# Designing a minibinder against alanine racemase

The surface this binder covers is a stretch of helix and the loops beside it, where nonpolar side chains lie among several acidic ones. It belongs to an alanine racemase from Alphaproteobacteria, and the sequence shown may be one domain of the protein.

Target sequence: MGIIEPATRLRPQTETSDPAETGVLTVDLPALADNWRMMARLAGGAECGAVVKADAYGLGLAPAMRALLAAGCRTFFVANVVEGEAARAVAPDATIYVFDGLVPGAARRLIAANLLPALGSLVEIEEWASTGRKPKAAIHFDTGMNRFGIPIHEAAQAAERARQITPTLVMSHFVSSQMRDAPGNDRQIEAFLDARARFADIPASMSNSSGVFLPQRPHFDLVRPGYALYGGNPTPYAECPVRAVARLTARILSTREIEPGACVGYDAVWSARKRTRIATIGVGYADGVPVGATGCAGKPAGEALVGGVRCPFLGRVSMDYIVLDVSDAPPDAAQRGEWVELLGEGICVEEAASRAGTIGYEILTRLGTRFSRRYIEA

Starting binder, 70 residues: SRLTRPERALKAAKQAFPLLFYLLRSKAEAGEDPGRNLRKQEAIAAEFGMDEELEEVRRWLREHRARTGQ

Backbone model:
């Protein structure tokens, strides 16, 4: 059972924390479920699935899937067989697709766990067909990403070979759906419509989280939100339409004042221009805060909320620690033992990512296992 | 509720038609030939009886051509 703490408050969850903990990840499962329900409403007549790969984008597969099942989700997507087996343990009756398709040697595990591979090549279709009597699978067409999927010029051959299997889904994946006006979006939709036409009686899916918001409305039969479910902004060109799900807090371990000319952190990449009050917090890049969030002259640094005030990182993000300039923070909030927010409603995933020179997907999926995890239950 | 094969095919056609219309408008606004999209819509309309939807597409094209002097 998780700790029930209001995620919207700026105060950390110190009332229920183990005093030895220096970092806490709180996962708001009701917010995750609300994000899924919102995506399901936007999907209209299309089914709303859920991408739960990478341990539910770093937030914990089992609790995330239980919340999604309770909200009504019945179709899940994972990256590989190991993830699929873990997902099946949580959801015995759900439909589970594996993006990797048919990795050589994995057929027995796919079958044993009742997992559906997303077949991305002609050879995979033939190999899968050989495992049984018209076995079920998805068919994945490449419409421009050049990562996985049957090339569009092979669509006729794919349709012919698919007669030996039972296709349950025809799918593709956007390259740049988060860019509303990217010209590739239309080209990919057109290519998918061409391939899709050969499978007119099979459900189709193209939209990830960002695709759901495209003005073209390329929902087809099934949408596959991932990022948005976990609080990532699927529309970076507009206000974030989803609730924050992950809150990362860290504890102040030490404070001091430093004089002008004093340096902070490895390689002295930052130095004080005036008397500065600093706080060292017990989370670093070993916990998933990227080195790119390093505070040095000439670039935006990462930030933490200290008593509601944004406090920049000073110096290099180290393995276990970050130093903050807390000069502007309320003194009571900037004391040894107090908690600060690195990620949450005050500092959203995109902001944390931008200040670290990365993307929100990486912020979430790189959250480590060293800090405690707490789940707000639905 | 589960759909029969003919119901799925009709559903697929109803999904494709507005997407083809969007793509047709995008090409026309960019000065590109939307004829491929139109031909696919004509085939769908013939197979599934979507003549009113097709007339909307043809009316839009006529109005666009008038606006652009084509």
């Amino acid at each position: 059972m998780g700790i029930i703490e209001p995620a919207t408050r700026l105060r950390p969850q110190t009332e229920t924390s183990d005093p030895a903990e220096t970092g806490v990840l709180t996962v708001d499962l009701p917010a995750l479920a609300d994000n899924w329900r919102m995506m399901a409403r936007l999907a209209g007549g299309a089914e709303c699935g859920a991408v739960v790969k990478a341990d539910a984008y770093g937030l914990g597969l089992a609790p995330a899937m239980r919340a999604l099942l309770a909200a009504g989700c019945r179709t899940f997507f994972v990256a590989n067989v190991v993830e699929g087996e873990a997902a099946r343990a949580v959801a015995p009756d759900a439909t589970i697709y594996v993006f990797d398709g048919l990795v050589p040697g994995a057929a027995r595990r796919l079958i044993a766990a009742n997992l559906l591979p997303a077949l991305g090549s002609l050879v995979e279709i033939e190999e899968w067909a050989s495992t049984g009597r018209k076995p079920k699978a998805a068919i994945h067409f490449d419409t421009g990403m050049n990562r996985f999927g049957i090339p569009i010029h092979e669509a006729a051959q794919a349709a012919e070979r698919a007669r030996q299997i039972t296709p349950t889904l025809v799918m593709s994946h956007f390259v740049s759906s988060q860019m509303r006006d990217a010209p590739g979006n239309d080209r990919q939709i057109e290519a998918f419509l061409d391939a899709r036409a050969r499978f007119a009686d099979i459900p189709a899916s193209m939209s990830n989280s960002s695709g759901v918001f495209l003005p073209q409305r390329p929902h087809f039969d099934l949408v596959r939100p991932g990022y948005a479910l976990y609080g990532g902004n699927p529309t970076p060109y507009a206000e974030c339409p989803v609730r924050a799900v992950a809150r990362l807090t860290a504890r102040i371990l030490s404070t001091r004042e430093i004089e002008p000319g004093a340096c902070v952190g490895y390689d002295a990449v930052w130095s004080a221009r005036k008397r500065t009050r600093i706080a060292t917090i017990g989370v670093g890049y070993a916990d998933g805060v990227p080195v790119g969030a390093t505070g040095c002259a000439g670039k935006p640094a990462g930030e933490a909320l200290v008593g509601g005030v944004r406090c920049p990182f000073l110096g290099r993000v180290s393995m276990d620690y970050i130093v903050l300039d807390v000069s502007d923070a309320p003194p009571d909030a900037a004391q040894r033992g107090e908690w600060v927010e690195l990620l949450g409603e005050g500092i959203c995933v995109e902001e944390a990512a931008s200040r670290a020179g990365t993307i929100g997907y990486e912020i979430l999926t790189r959250l480590g296992t060293r800090f405690s995890r707490r789940y707000i239950e639905a | 509720s589960r759909l029969t094969r003919p119901e799925r095919a009709l559903k697929a056609a109803k999904q494709a038609f507005p997407l083809l219309f969007y793509l047709l408008r995008s090409k026309a606004e960019a000065g590109e030939d939307p004829g491929r999209n139109l031909r696919k819509q004509e085939a769908i309309a013939a197979e599934f009886g979507m003549d009113e939807e097709l007339e909307e597409v043809r009316r839009w094209l006529r109005e666009h051509r008038a606006r652009t002097g084509q």

The structures and the effects on binding all come from computation, so they are presumably sensible estimates, but none has been measured. Each round makes substitutions in the binder, starting from the best design so far, and is compared with that design.

## The first helix and the nonpolar patch

What happens in round 1, when the binder's Ala9 goes to Lys and its Leu20 to Ser?

Result: The pair is predicted to be very harmful and is dropped. Position 9 only grazes the target's Ala200, whether it holds Ala or Lys. Leu20 rests against the target's Leu193, which the small, polar Ser hardly reaches. The binder also loses the hydrogen bond from Ser26 to the target's Asp186, and the salt bridges from Arg36 to the target's Glu190 and Asp194. Lost nonpolar packing is a plausible cause, but the round cannot separate the two substitutions.

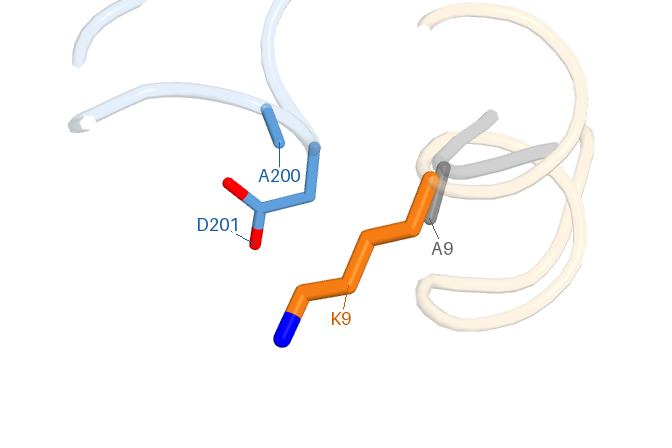
Ala9 to Lys beside the target's Ala200 and Asp201, with the old side chain in gray, the new one in orange and the target's residues in blue. These views use one predicted model apiece and draw its polar contacts as dashes; the discussion ignores those that don't recur across predictions.

How does the design respond to Leu19 to Met in round 2?

Result: It ranks about the same, so Leu stays. Leu19, in the first helix, nestles among the target's Ile189, Leu193, Gln216, Pro218 and Phe220. Met keeps Leu193, Pro218 and Phe220 and gives up the others. Being nonpolar, flexible and close to Leu in size, it probably fills the space well enough.

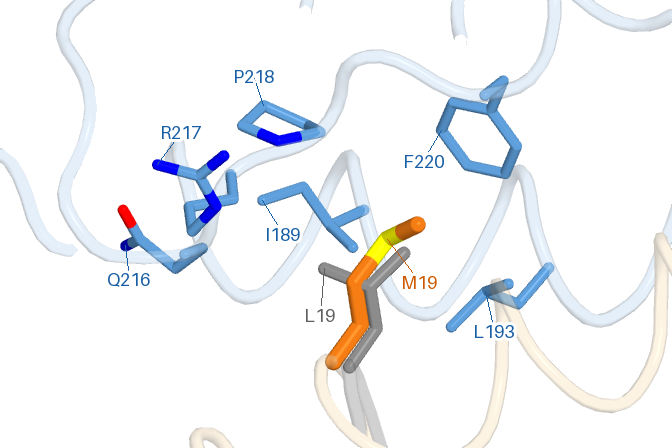
Leu19 to Met among the target's Ile189, Leu193, Gln216, Pro218 and Phe220.

## The second helix beside Asp194

Round 3 moves to the binder's second helix. What is the effect of Lys40 to Leu?

Result: The substitution is predicted to be harmless, though no improvement, and is not kept. Lys40 forms a salt bridge with the target's Asp194, whereas the uncharged Leu only brushes that residue. The bridge may be worth little, as is common for charge pairs exposed to water.

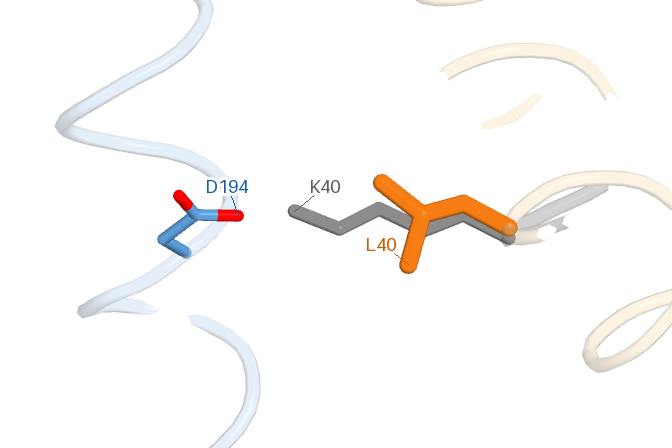
Lys40 to Leu next to the target's Asp194.

What about reversing the charge in round 4, with Lys40 to Glu?

Result: The predicted effect is neutral, and Lys remains. The bridge to the target's Asp194 disappears, and Glu makes no lasting contact with the target. Two acids might be expected to repel, but this side chain presumably has room to stay clear.

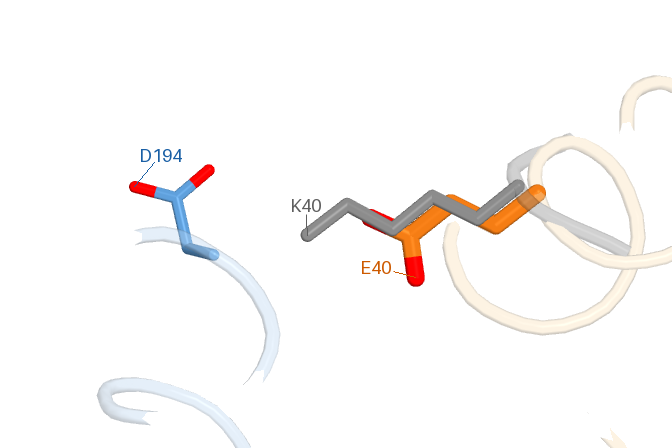
Lys40 to Glu near the target's Asp194.

And Lys40 to Arg, in round 5?

Result: This too ranks level with the best design so far and is set aside. Arg keeps the positive charge, yet it does not take over the bridge to the target's Asp194 and only skims the target's Ala197. With nonpolar, acidic and basic side chains faring alike, position 40 appears to contribute little in this design.

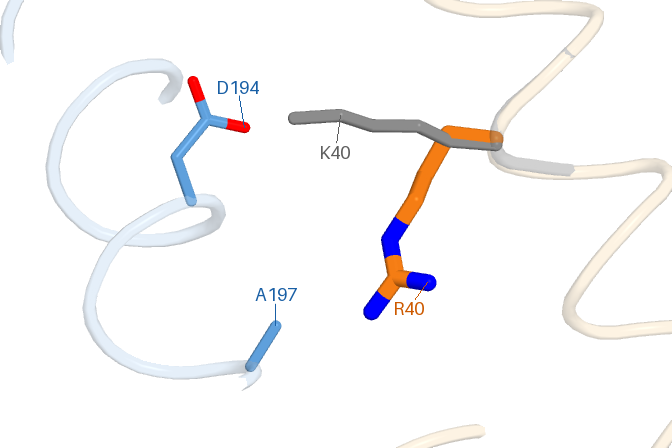
Lys40 to Arg with the target's Asp194 and Ala197.

## Between the target's helix and loop

In round 6, how does the binder fare with Leu19 to Tyr?

Result: It ranks far worse, and Tyr is rejected. Leu's packing between the target's helix and loop gives way to a complex that cannot be modelled with confidence, so there are no reliable new contacts to describe. A large, rigid ring with a hydroxyl group may not fit a space that accepts Leu and Met.

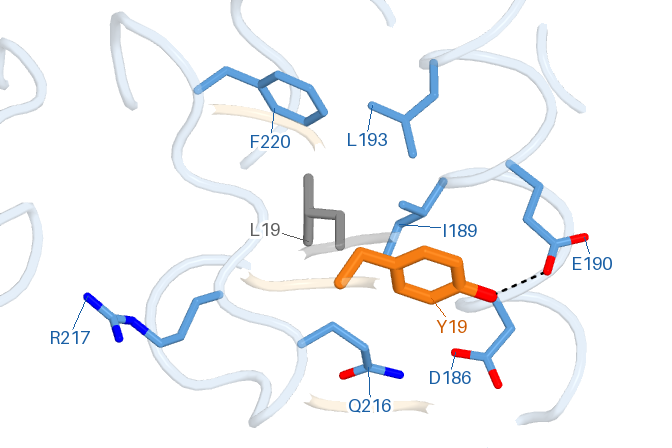
Leu19 to Tyr, shown with target residues including Ile189, Leu193, Gln216 and Phe220.

What follows from Tyr22 to Ile, in the first helix, in round 7?

Result: The predicted effect is negative, so Tyr is retained. Its ring lies against the target's Pro215 and Gln216, while Ile reaches only Gln216. The binder's Leu19 also loses touch with the target's Pro218. Aromatic rings often stack well on proline, and the shorter, branched Ile probably cannot cover the loop in the same way.

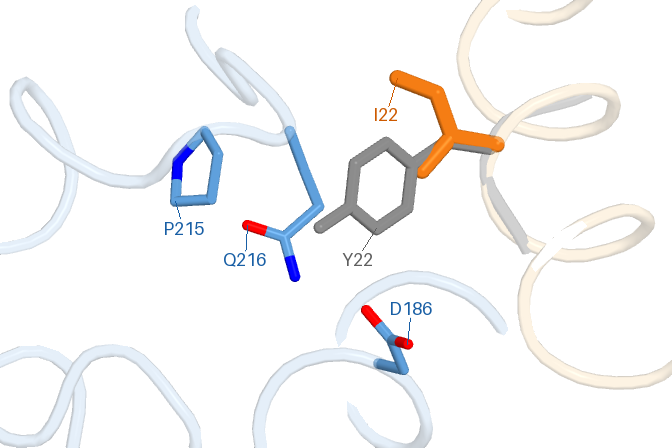
Tyr22 to Ile beside the target's Asp186, Pro215 and Gln216.

Round 8 changes Leu19 to Val. How does that compare?

Result: The variant is far inferior by the score and is discarded. Where Leu packs closely, Val makes only glancing contact with the target's Ile189, Gln216, Arg217 and Pro218. The binder's Lys11 and Gln15 both lose their bonds to the target's Asp221, and its Leu23 comes away from the target's Glu190. Val seems too short to fill the space, which may unsettle the helix on either side.

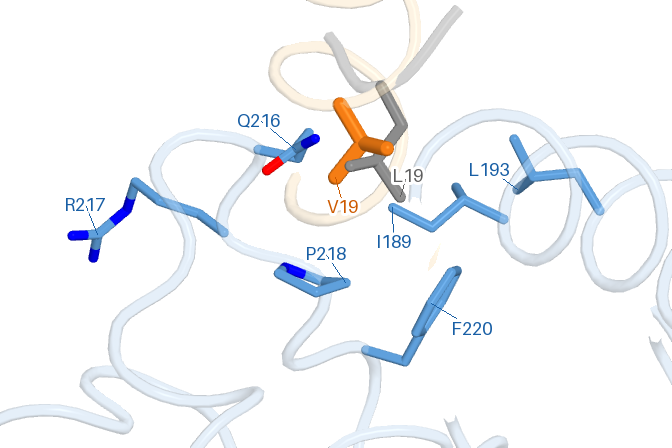
Leu19 to Val among the target's Ile189, Leu193, Gln216, Arg217, Pro218 and Phe220.

What do Leu19 to Phe and Lys27 to Met do together in round 9?

Result: They are predicted to be very harmful, and neither is carried forward. Beforehand, Leu19 fills its pocket and Lys27, further along the same helix, forms a salt bridge with the target's Glu190. Afterwards, the binder's placement is too uncertain to read contacts from. The resemblance to round 6 casts suspicion on the aromatic ring, although Met27 is not tested alone.

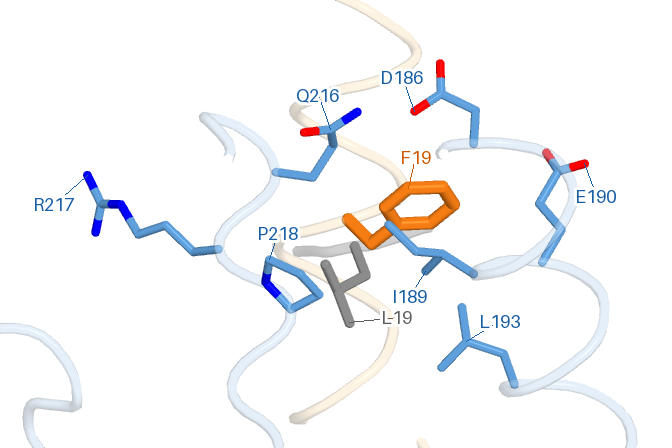
Leu19 to Phe, shown with target residues including Ile189, Leu193, Gln216 and Pro218.

How does round 10, Gln15 to Glu with Tyr22 to Val, turn out?

Result: The design ranks much worse, and both are dropped. Gln15, in the first helix, lies against the target's Phe220 and hydrogen bonds to that residue's backbone and to the target's Asp221. Glu keeps the packing but loses both bonds, and it puts a negative charge close to Asp221. Val22, like Ile before it, holds the target's Gln216 but misses Pro215, and the binder's Leu19 again leaves Pro218. Either substitution could contribute to the drop.

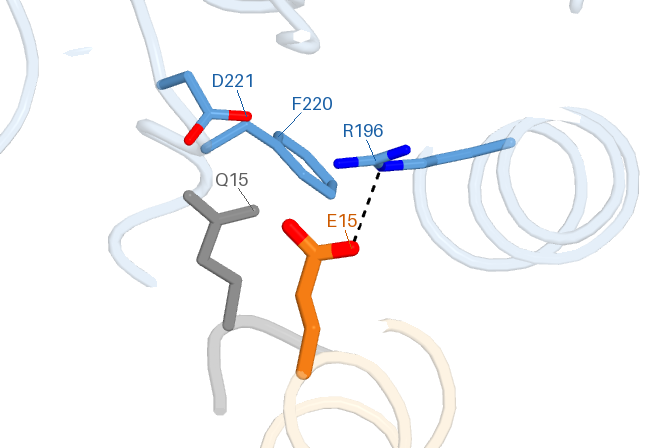
Gln15 to Glu near the target's Arg196, Phe220 and Asp221.

## Along the target's helix

Round 11 changes Asn37 to Leu in the second helix. What comes of it?

Result: The substitution is predicted to be helpful, and this becomes the best design so far. Asn37 hydrogen bonds to the target's Glu190, while Leu packs against it. The binder's Lys40 gains a salt bridge to Glu190, as its Lys27 loses one there and its Arg36 loses the bridge to the target's Asp194. Glutamate has a nonpolar stem that Leu can cover, and Leu favors a helix more than Asn does, so either property could explain the gain.

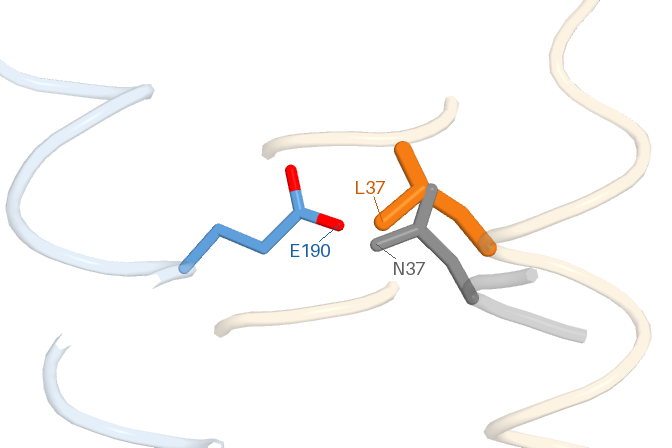
Asn37 to Leu beside the target's Glu190.

With Leu37 in place, what is the outcome of Ala12 to Val and Leu20 to Glu in round 12?

Result: The predicted effect is strongly negative, and the pair is not kept. Ala12, in the first helix, sits against the target's Ala200, but Val meets the target's Arg196 instead. Glu20 has only a faint contact with the target's Leu193, where Leu packs firmly. The binder's Lys27 regains its bridge to the target's Glu190, while Leu37 and Lys40 lose their contacts with it. A charge probably suits this nonpolar spot poorly, though the bulkier Val12 may share the blame.

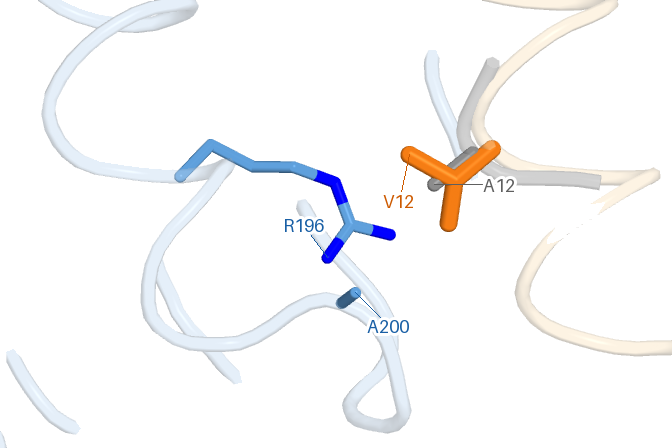
Ala12 to Val with the target's Arg196 and Ala200.

Where do Leu20 to Val and Leu23 to Phe leave the design in round 13?

Result: It ranks far worse, so both leucines stay. Val20 scarcely reaches the target's Leu193, while Phe23 lies on the target's Asp186, Ile189 and Glu190, just as Leu does. The binder also loses the packing of Leu19 on Pro218 and Leu37 on Glu190, along with the hydrogen bond from Ser26 to Asp186. Ser, Glu and Val at position 20 all weaken the Leu193 contact, which suggests that both length and nonpolar character matter there. Each comes with a second substitution, however, and here the larger Phe could be displacing the helix.

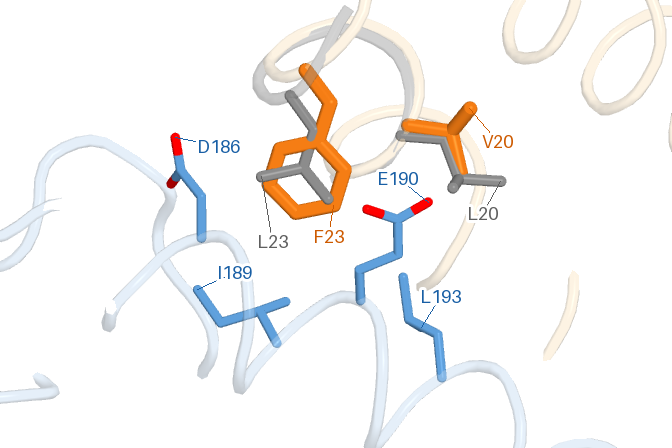
Leu20 to Val and Leu23 to Phe against the target's Asp186, Ile189, Glu190 and Leu193.

## The loops at the rim

What does Pro18 to Arg, in the first helix, do in round 14?

Result: The new design is superior by the score, and Arg18 is carried forward with Leu37. Pro18 has no persistent contact with the target, whereas Arg hydrogen bonds to the backbone of the target's Gln216 and Arg217. Its long side chain is well suited to reaching backbone carbonyls in a loop. Removing a proline from inside a helix may also steady the binder, and this round cannot tell the two effects apart.

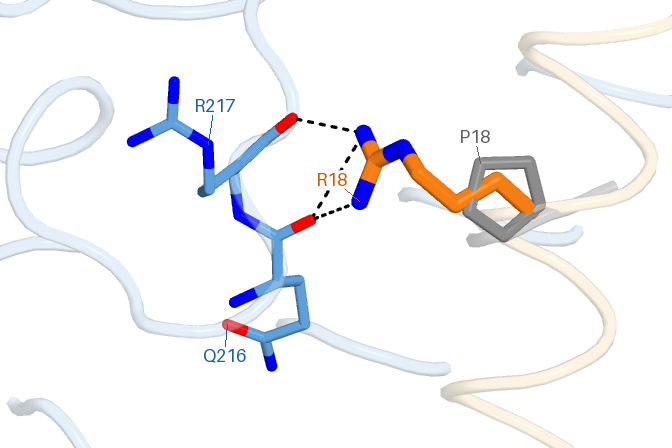
Pro18 to Arg beside the target's Gln216 and Arg217.

How do Ala9 to Arg and Glu32 to Gly fare in round 15?

Result: The pair ranks better, and both are kept. Ala9 only grazes the target's Ala200, while Arg lies against both Ala200 and Asp201, without forming a salt bridge. Position 32, in a binder loop, makes no regular contact with the target as either Glu or Gly. The added packing is the visible gain, but Gly could ease the loop's turn, so neither can be credited alone. Lys9 makes no such packing in round 1, where it is paired with Ser20.

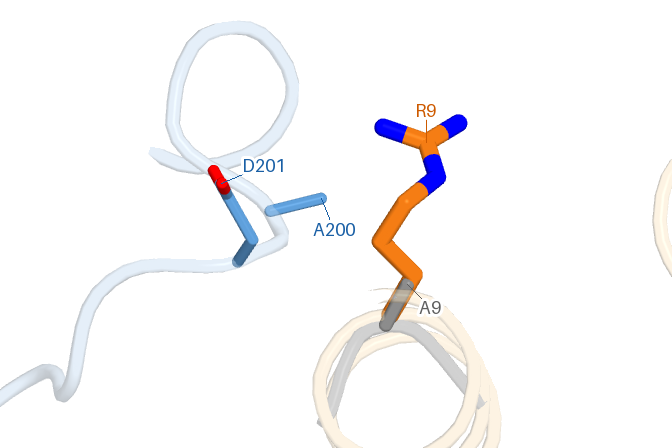
Ala9 to Arg with the target's Ala200 and Asp201.

## The complete interface

The best design overall is that of round 15, which carries Ala9 to Arg, Pro18 to Arg, Glu32 to Gly and Asn37 to Leu. It ranks far better than the starting binder, and its interface is predicted with confidence.

Final binder: SRLTRPERRLKAAKQAFRLLFYLLRSKAEAGGDPGRLLRKQEAIAAEFGMDEELEEVRRWLREHRARTGQ

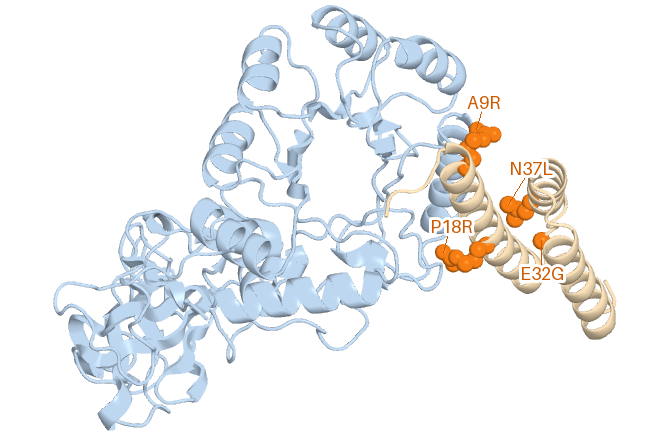
The final complex, with the target in pale blue, the binder in pale orange and the side chains that differ from the start as orange spheres.

What does this target want from a binder?

The predictions favor a helix with medium-sized nonpolar side chains at its center. Binder position 19 takes Leu or Met against the target's Leu193 and Phe220. Leu20 and Leu23 extend the packing along the target's helix, and Ala12 sits on the target's Ala200, though these positions are changed only in paired substitutions. Tyr22 covers the target's Pro215 and Gln216, and Leu37 is preferred to Asn against the target's Glu190.

Around this core, the predictions favor hydrogen bond donors facing the target's loop: Gln15 toward Phe220 and Asp221, and Arg18 toward the backbone of Gln216 and Arg217. Arg9, introduced together with Gly32, adds packing near the target's Asp201. Salt bridges seem less decisive, since position 40 tolerates every replacement tried.

The predictions argue against an aromatic ring or the short Val at position 19, and against a small branched side chain at position 22. With less certainty, they also disfavor a short or polar residue at position 20 and an acid at position 15, next to the target's Asp221.